Interviewer: The target is a bacterial DNA helicase, or possibly one domain of it: MSHYLISIEPEFLPQYDELPKDIKKKFKKQITLLKENPKHPSLKIHRLEGSDYWEFYVDDFYRCVFKQEGTIYKLYFVGTHKIIDRFR

The starting binder is a nanobody: QVQLVESGGGLVQAGGSLRLSCAASGITSDNYVNGWYRQAPGKERELVAGISRDESARYYADSVKGRFTISRDNAKNTVYLQMNSLKPEDTAVYYCAALVLDSGIEVYWGQGTQVTVSS

Modelled complex:
């Protein structure tokens, strides 16, 4: 099984802090899946239309925006899909 | 086991300076971000500053920009918060934190160090 590295920046801290408790739980699970099995169906990884950014699902309403650089997933933003639209 | 130990708090007059230290041990991942948080009595804990492991990126809350500086010494696994031009509203317990990407995301907290700024 391939393991991917995940990179975050300090700007991510306030975004994570603002997530509801239940969403933090789901995000933690999705991060584990991303590292161990990025093809897991619950992640629903896809490219954001018109950009070099990708997203994975935290749940039906929350998304995380990232770029893949080799075996590194660099996370840029986590929040509702309306806020994520700024990356298009 | 991850441990974070803060030091350097105390009583200081308005306009003064303090330097907080956070010694970290037990972090085995290369993927983590450090932050300083503070909590005044009756208030929610708030993020004050953050720093990447390689020191290439820093974050500051608007209320402290230009007055506080976060830094780290990777050889000592220690994170610092230089606090200048202190105001009574900076009075709080300051907590060191690490957001670690090990088998998911874990957040570790220190015990806190009190900063009191008198007018």
């Amino acid at each position: 099984m391939s393991h991917y590295l995940i990179s975050i920046e300090p700007e991510f801290l306030p975004q994570y802090d603002e997530l509801p408790k239940d969403i933090k739980k789901k995000f933690k699970k999705q991060i584990t899946l991303l590292k161990e099995n990025p093809k897991h169906p619950s992640l629903k990884i896809h490219r954001l239309e018109g950009s070099d950014y990708w997203e994975f699902y935290v749940d039906d309403f929350y998304r995380c925006v990232f770029k893949q650089e080799g075996t590194i997933y660099k996370l840029y933003f986590v929040g509702t899909h309306k806020i994520i639209d700024r990356f298009r | 086991q991850v441990q974070l130990v803060e030091s350097g708090g105390g009583l200081v007059q308005a306009g003064g300076s303090l330097r907080l230290s956070c010694a970290a041990s037990g972090i085995t991942s290369d993927n983590y971000v450090n932050g300083w948080y503070r909590q005044a009595p009756g208030k929610e804990r708030e993020l004050v500053a953050g720093i990447s492991r390689d020191e290439s990126a820093r974050y500051y809350a608007d209320s402290v920009k230009g007055r506080f500086t976060i830094s780290r010494d990777n050889a000592k696994n220690t994170v610092y918060l230089q606090m200048n031009s202190l105001k009574p509203e900076d009075t709080a317990v300051y907590y060191c934190a690490a957001l670690v990407l090990d088998s998911g995301i874990e957040v570790y907290w220190g015990q806190g160090t009190q900063v009191t700024v008198s007018s």

Numbering runs sequentially along each chain. Where do they meet?

Designer: On the target's strand residues Ile6 and Ile8, loop residue Glu9, and helical stretches spanning Pro10 to Asp17 and Phe27 to Lys35. All three binder CDRs take part, along with some framework. Every structure and outcome here is an in silico prediction from a model's interface score, not a measurement.

Interviewer: Each step edits the parent sequence, the best design so far. What does A57G/V107A do?

Designer: It ties with the parent sequence in silico, so neither edit stays. CDR2 position 57 largely lets go of target Pro10, and CDR3 position 107 loses target Tyr16. Those contacts seem dispensable.

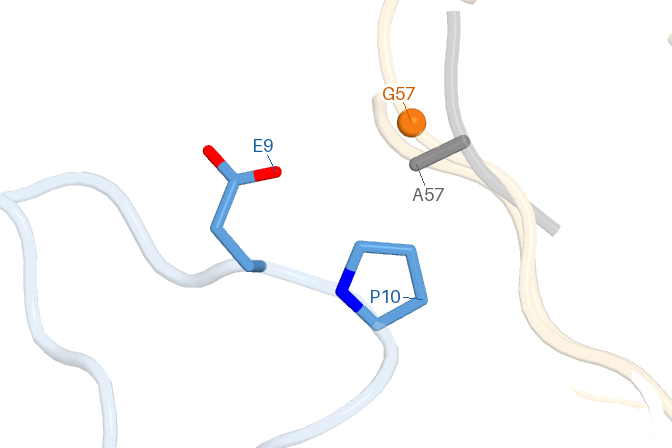
A57G beside target Glu9 and Pro10, with the old side chain in gray, the new in orange and target residues in blue. In every panel, a dashed line is a polar contact in that particular model; a bond that most other predictions lack is treated as absent in the text.

Interviewer: And D30S/A57S?

Designer: This pair outperforms in silico and carries forward. Ser57 still rests on target Pro10, and its hydroxyl adds a hydrogen bond to target Glu9. That is a plausible cause, though CDR1 position 30, which has no lasting contact either way, may also contribute.

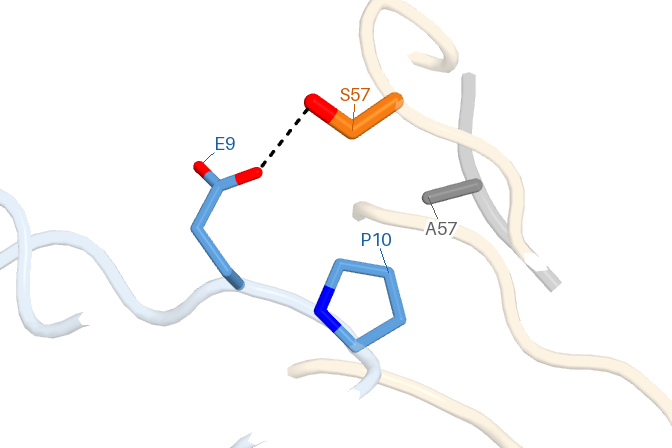
A57S with target Glu9 and Pro10.

Interviewer: What about S103V, in CDR3?

Designer: The score is essentially unmoved, and serine stays. It only grazes target Thr32, and valine finds no stable partner, so little is at stake.

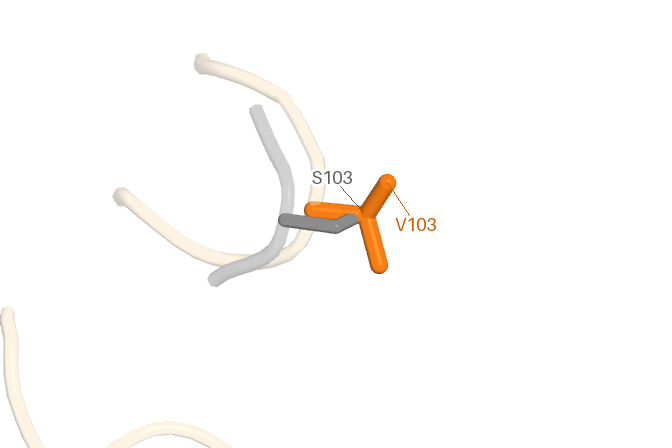
S103V, with no target residue near enough to draw.

Interviewer: How does L101Y/V107N fare?

Designer: It comes out level, and isn't kept. In CDR3, Leu101 touches target Ile6 and Lys35, whereas tyrosine lies along Ile6, Ser7 and Ile8. Asn107 mostly gives up target Tyr16. Gains and losses may cancel.

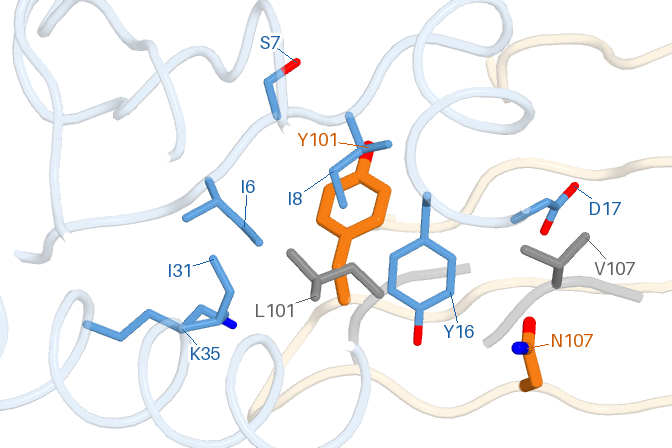
L101Y/V107N among target residues including Ile6, Ser7, Ile8 and Tyr16.

Interviewer: Then R53A, in CDR2?

Designer: It is superior by the score and joins the parent sequence. Neither arginine nor alanine holds a contact with the target, so the contacts don't explain the gain.

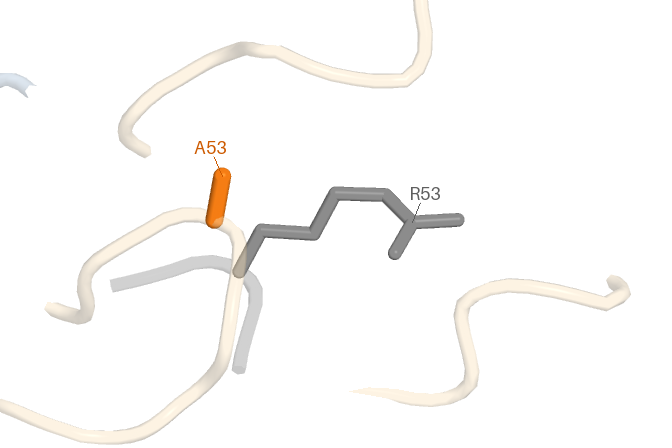
R53A, with no target residue within drawing range.

Interviewer: What happens with L99I/L101N?

Designer: It underperforms badly in silico. In CDR3, Leu99 lies against target Leu13 and Tyr16, but isoleucine keeps only Leu13. Asn101 gains hydrogen bonds to the target's Ile6 backbone and Lys35, yet these evidently don't rescue the pair.

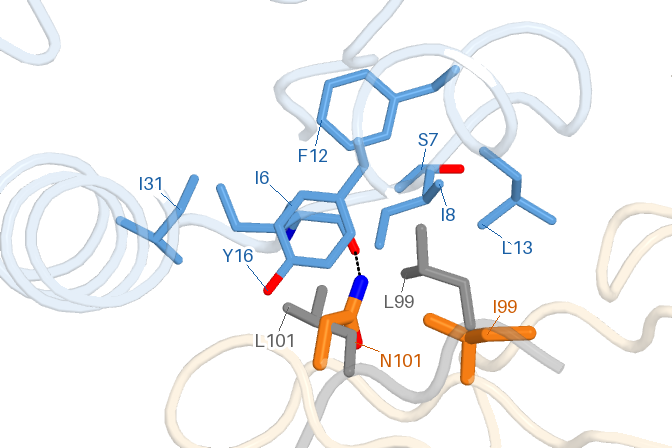
L99I/L101N near target Ile6, Ile8, Leu13 and Tyr16.

Interviewer: And G50I/L99Y?

Designer: That is far inferior by the score. Where CDR2's Gly50 only skims target Pro10, isoleucine presses on Pro10 and Leu13. Tyr99 trades target Tyr16 for a hydrogen bond to Asp17. The binder shifts and Ser57 loses its bond to target Glu9, perhaps because the added bulk doesn't fit.

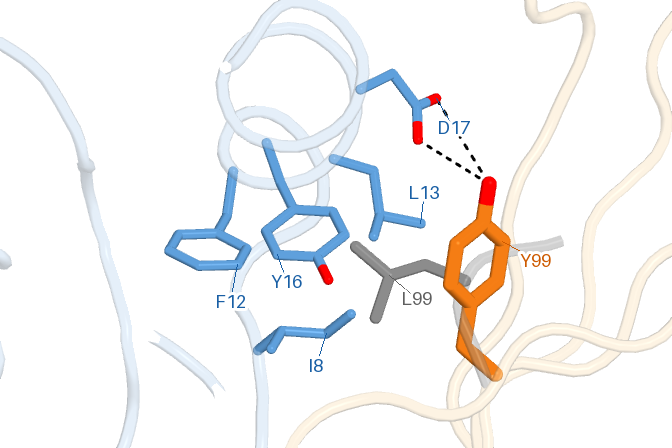
L99Y with target Leu13, Tyr16, Asp17 and their neighbors.

Interviewer: What comes of L101F/S103Y?

Designer: A large drop in silico. Phe101 adds target Ile8 to Ile6, while Tyr103 merely brushes target Thr32, Lys35 and Glu36. Binder Asn31 loses its hydrogen bond to the target's Ile6 backbone. The rings may disturb the loops, but I can't separate their effects.

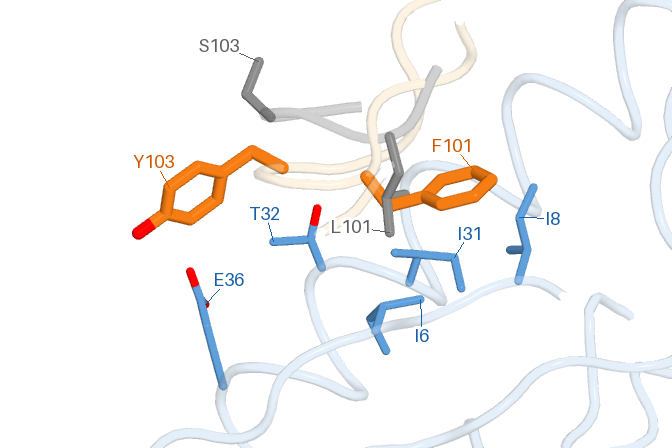
L101F/S103Y near target Ile6, Ile8, Thr32 and Glu36.

Interviewer: How about N34D/S52Q?

Designer: It underperforms heavily, and the model can't place the binder with confidence. In the parent sequence, CDR1's Asn34 sits at the edge of target Leu13, and CDR2's Ser52 skirts Ile8 and Pro10. A new charge or a longer side chain may be unwelcome beside that nonpolar patch.

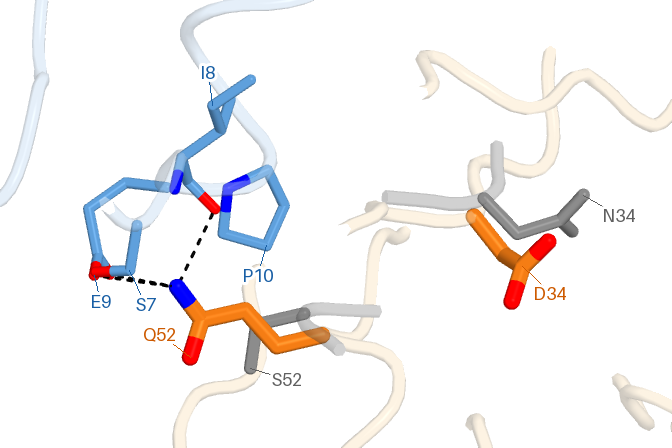
N34D/S52Q with target Ser7, Ile8, Glu9 and Pro10.

Interviewer: What does L99I do alone?

Designer: It is inferior by the score, though less so than with L101N, suggesting that asparagine carries its own cost. Ile99 keeps target Leu13 and picks up Ile8, but loses Tyr16, as does the backbone hydrogen bond from binder Ile105. Isoleucine branches nearer the backbone than leucine, which may spoil its reach.

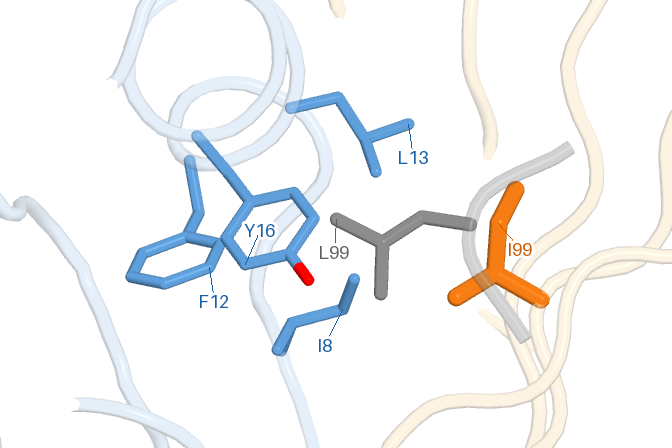
L99I with target Ile8, Phe12, Leu13 and Tyr16.

Interviewer: And A97L/L101F?

Designer: In silico, it falls far below the parent sequence. CDR3's Leu97 touches target Leu13, as alanine already does, and Phe101 again adds target Ile8. But binder Ile105 loses its bond to target Tyr16, and binder Glu106 its salt bridge to target Lys28. Crowding may be displacing CDR3.

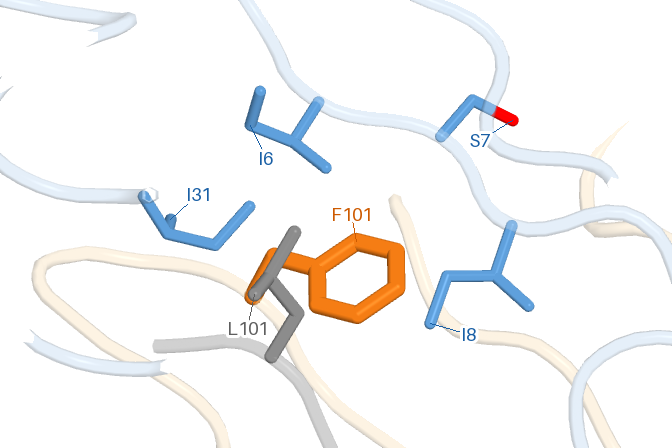
L101F with target Ile6, Ser7, Ile8 and Ile31.

Interviewer: What about N31K, in CDR1?

Designer: It underperforms in silico. Asparagine's hydrogen bond to the target's Ile6 backbone disappears, and the flexible, charged lysine finds nothing to replace it. Binder Leu99 also slips off target Tyr16.

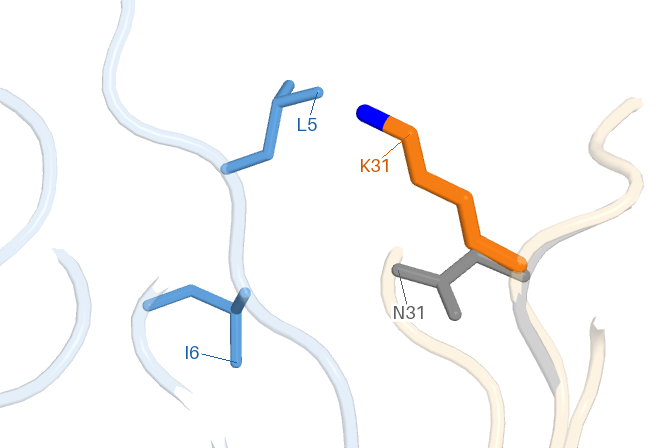
N31K beside target Leu5 and Ile6.

Interviewer: How does I105K compare?

Designer: By the score, it is greatly inferior. CDR3's Ile105 nestles against target Tyr16, Phe27 and Lys28, with a backbone hydrogen bond to Tyr16. Lysine keeps none of this. A positive charge probably suits neither the aromatic patch nor Lys28, and a new salt bridge from binder Asp102 to target Lys35 doesn't compensate.

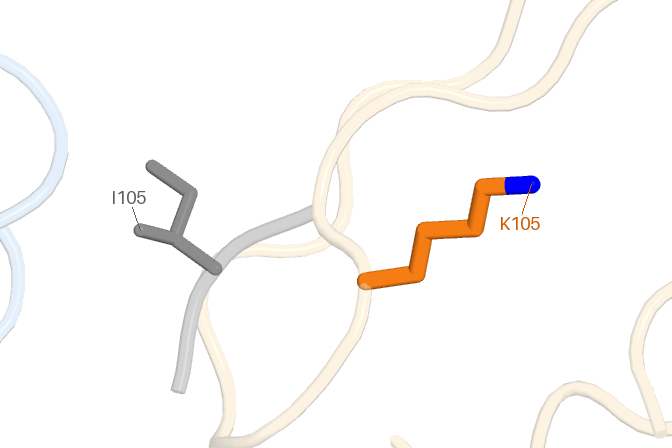
I105K, with the old binder laid onto the new pose and no target residue close enough to draw.

Interviewer: And N31I?

Designer: It outperforms the parent sequence in silico and replaces it. Like lysine, isoleucine forfeits the hydrogen bond, but it settles against target Ile6 and Ile8. Binder Leu101 also gains the target's own Ile31. I infer that hydrophobic packing on this strand is worth more than the bond.

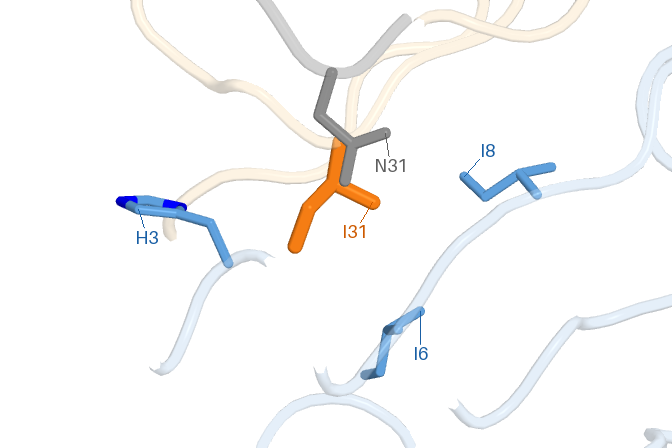
N31I with target His3, Ile6 and Ile8.

Interviewer: What does A97G/S103T bring?

Designer: An inferior score. Position 97 stays at the fringe of target Leu13, and position 103 at the fringe of Thr32, so the contacts offer no clear reason. Glycine might loosen the base of CDR3.

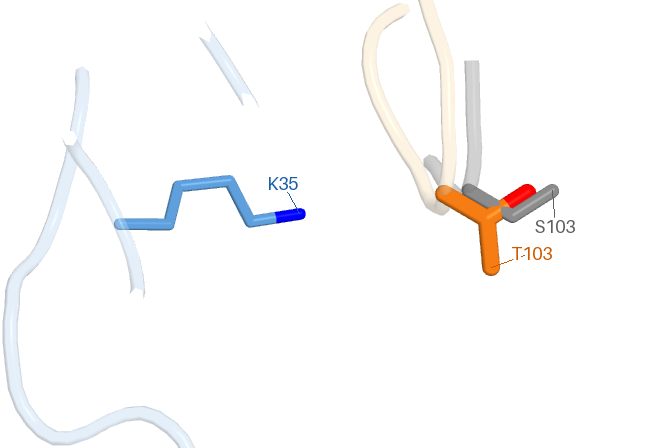
S103T beside target Lys35.

Interviewer: And V33F/Y59L?

Designer: It underperforms by a wide margin, with no reliable binding pose predicted. CDR1's Val33 normally fits among target Ile8, Pro10 and Leu13, where phenylalanine may be too big. CDR2's Tyr59 normally leans on target Glu11, and this step alone can't divide the blame.

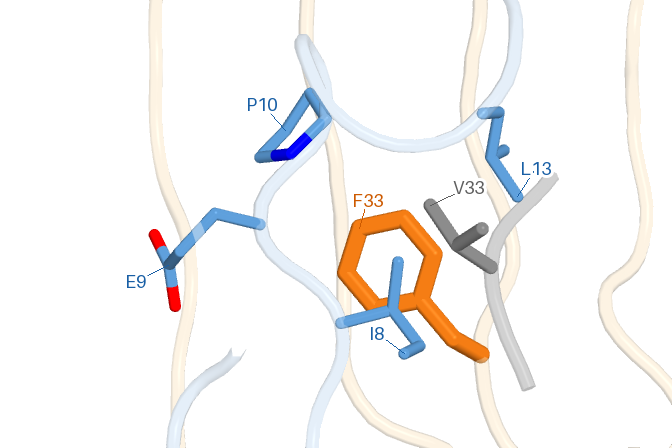
V33F with target Ile8, Glu9, Pro10 and Leu13.

Interviewer: What about Y59L/L101I?

Designer: This pair is superior by the score, and both edits stay. Leu59 keeps target Glu11 and adds Pro10, a good nonpolar partner. Ile101 holds target Ile8 and Ile31 while releasing Ile6 and Lys35. Neither edit earns sole credit, but Leu59 is evidently tolerated, which points to Phe33 as the previous step's problem.

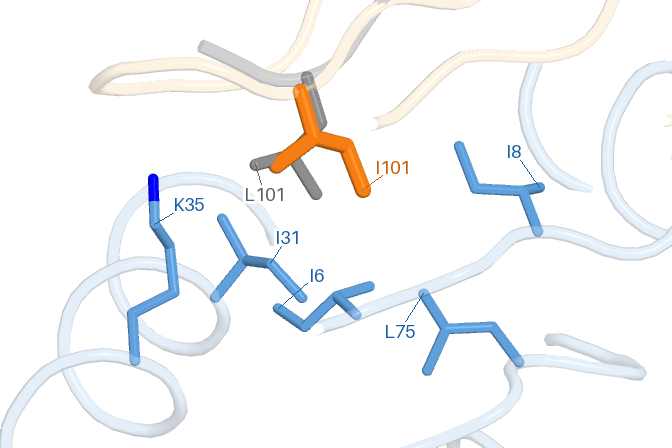
L101I with target Ile6, Ile8, Ile31, Lys35 and Leu75.

Interviewer: And G35H/S103L?

Designer: It underperforms sharply in silico. Where CDR1's Gly35 hardly meets target Leu13, histidine presses on it and hydrogen-bonds to the Pro10 backbone. Leu103 loses the backbone bond that serine now makes to target Thr32. Binder Ile31, Leu99 and Ile101 each lose a hydrophobic partner too, so the added bulk may unsettle the fit.

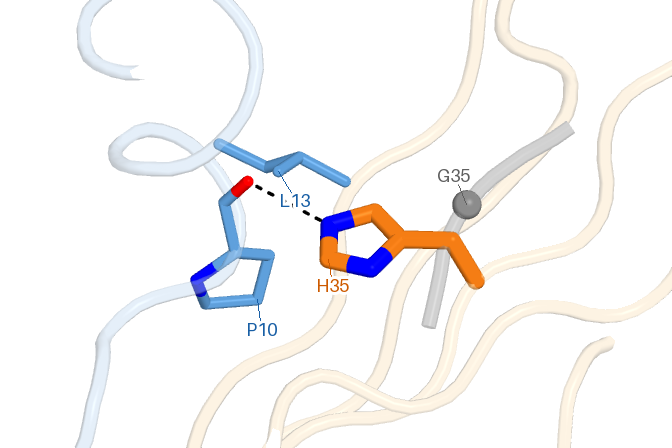
G35H with target Pro10 and Leu13.

Interviewer: Which design is best overall?

Designer: The one carrying D30S/N31I/R53A/A57S/Y59L/L101I. It far outperforms the start in silico, with a confidently predicted interface.

Its sequence is: QVQLVESGGGLVQAGGSLRLSCAASGITSSIYVNGWYRQAPGKERELVAGISADESSRLYADSVKGRFTISRDNAKNTVYLQMNSLKPEDTAVYYCAALVIDSGIEVYWGQGTQVTVSS

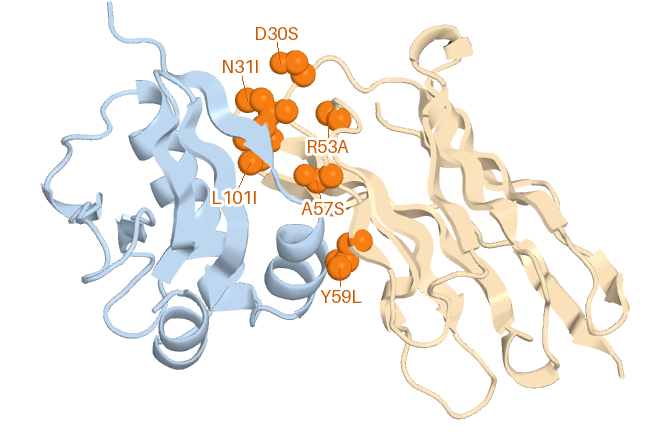
The final complex, target in pale blue and binder in pale orange, with side chains that differ from the start as orange spheres.

Interviewer: What does this target want from a binder?

Designer: The predictions favor medium-sized aliphatic side chains over its hydrophobic surface. Binder Ile31, Val33 and Ile101 cover target Ile8, and between them reach Ile6, Pro10 and the target's Ile31. Binder Leu99 spans target Phe12, Leu13 and Tyr16, while Ile105 meets Tyr16, Phe27 and Lys28. Binder Leu59 rests on target Pro10 and Glu11, and framework Tyr37 and Leu47 on Leu13 and Pro14.

Polar contacts complete the modelled interface. Binder Ser57 hydrogen-bonds to target Glu9, Arg45 pairs with target Asp17, and Glu106 with target Lys28. The backbones of binder Asp102 and Ser103 bond to target Lys35 and Thr32.

The predictions argue against lysine at binder positions 31 and 105, and against isoleucine in place of Leu99. Less certainly, since those edits come in pairs, they discourage extra bulk at 33, 35, 50, 52 and 97. They favor keeping the existing hydrophobic fit over adding a hydrogen bond that disturbs it.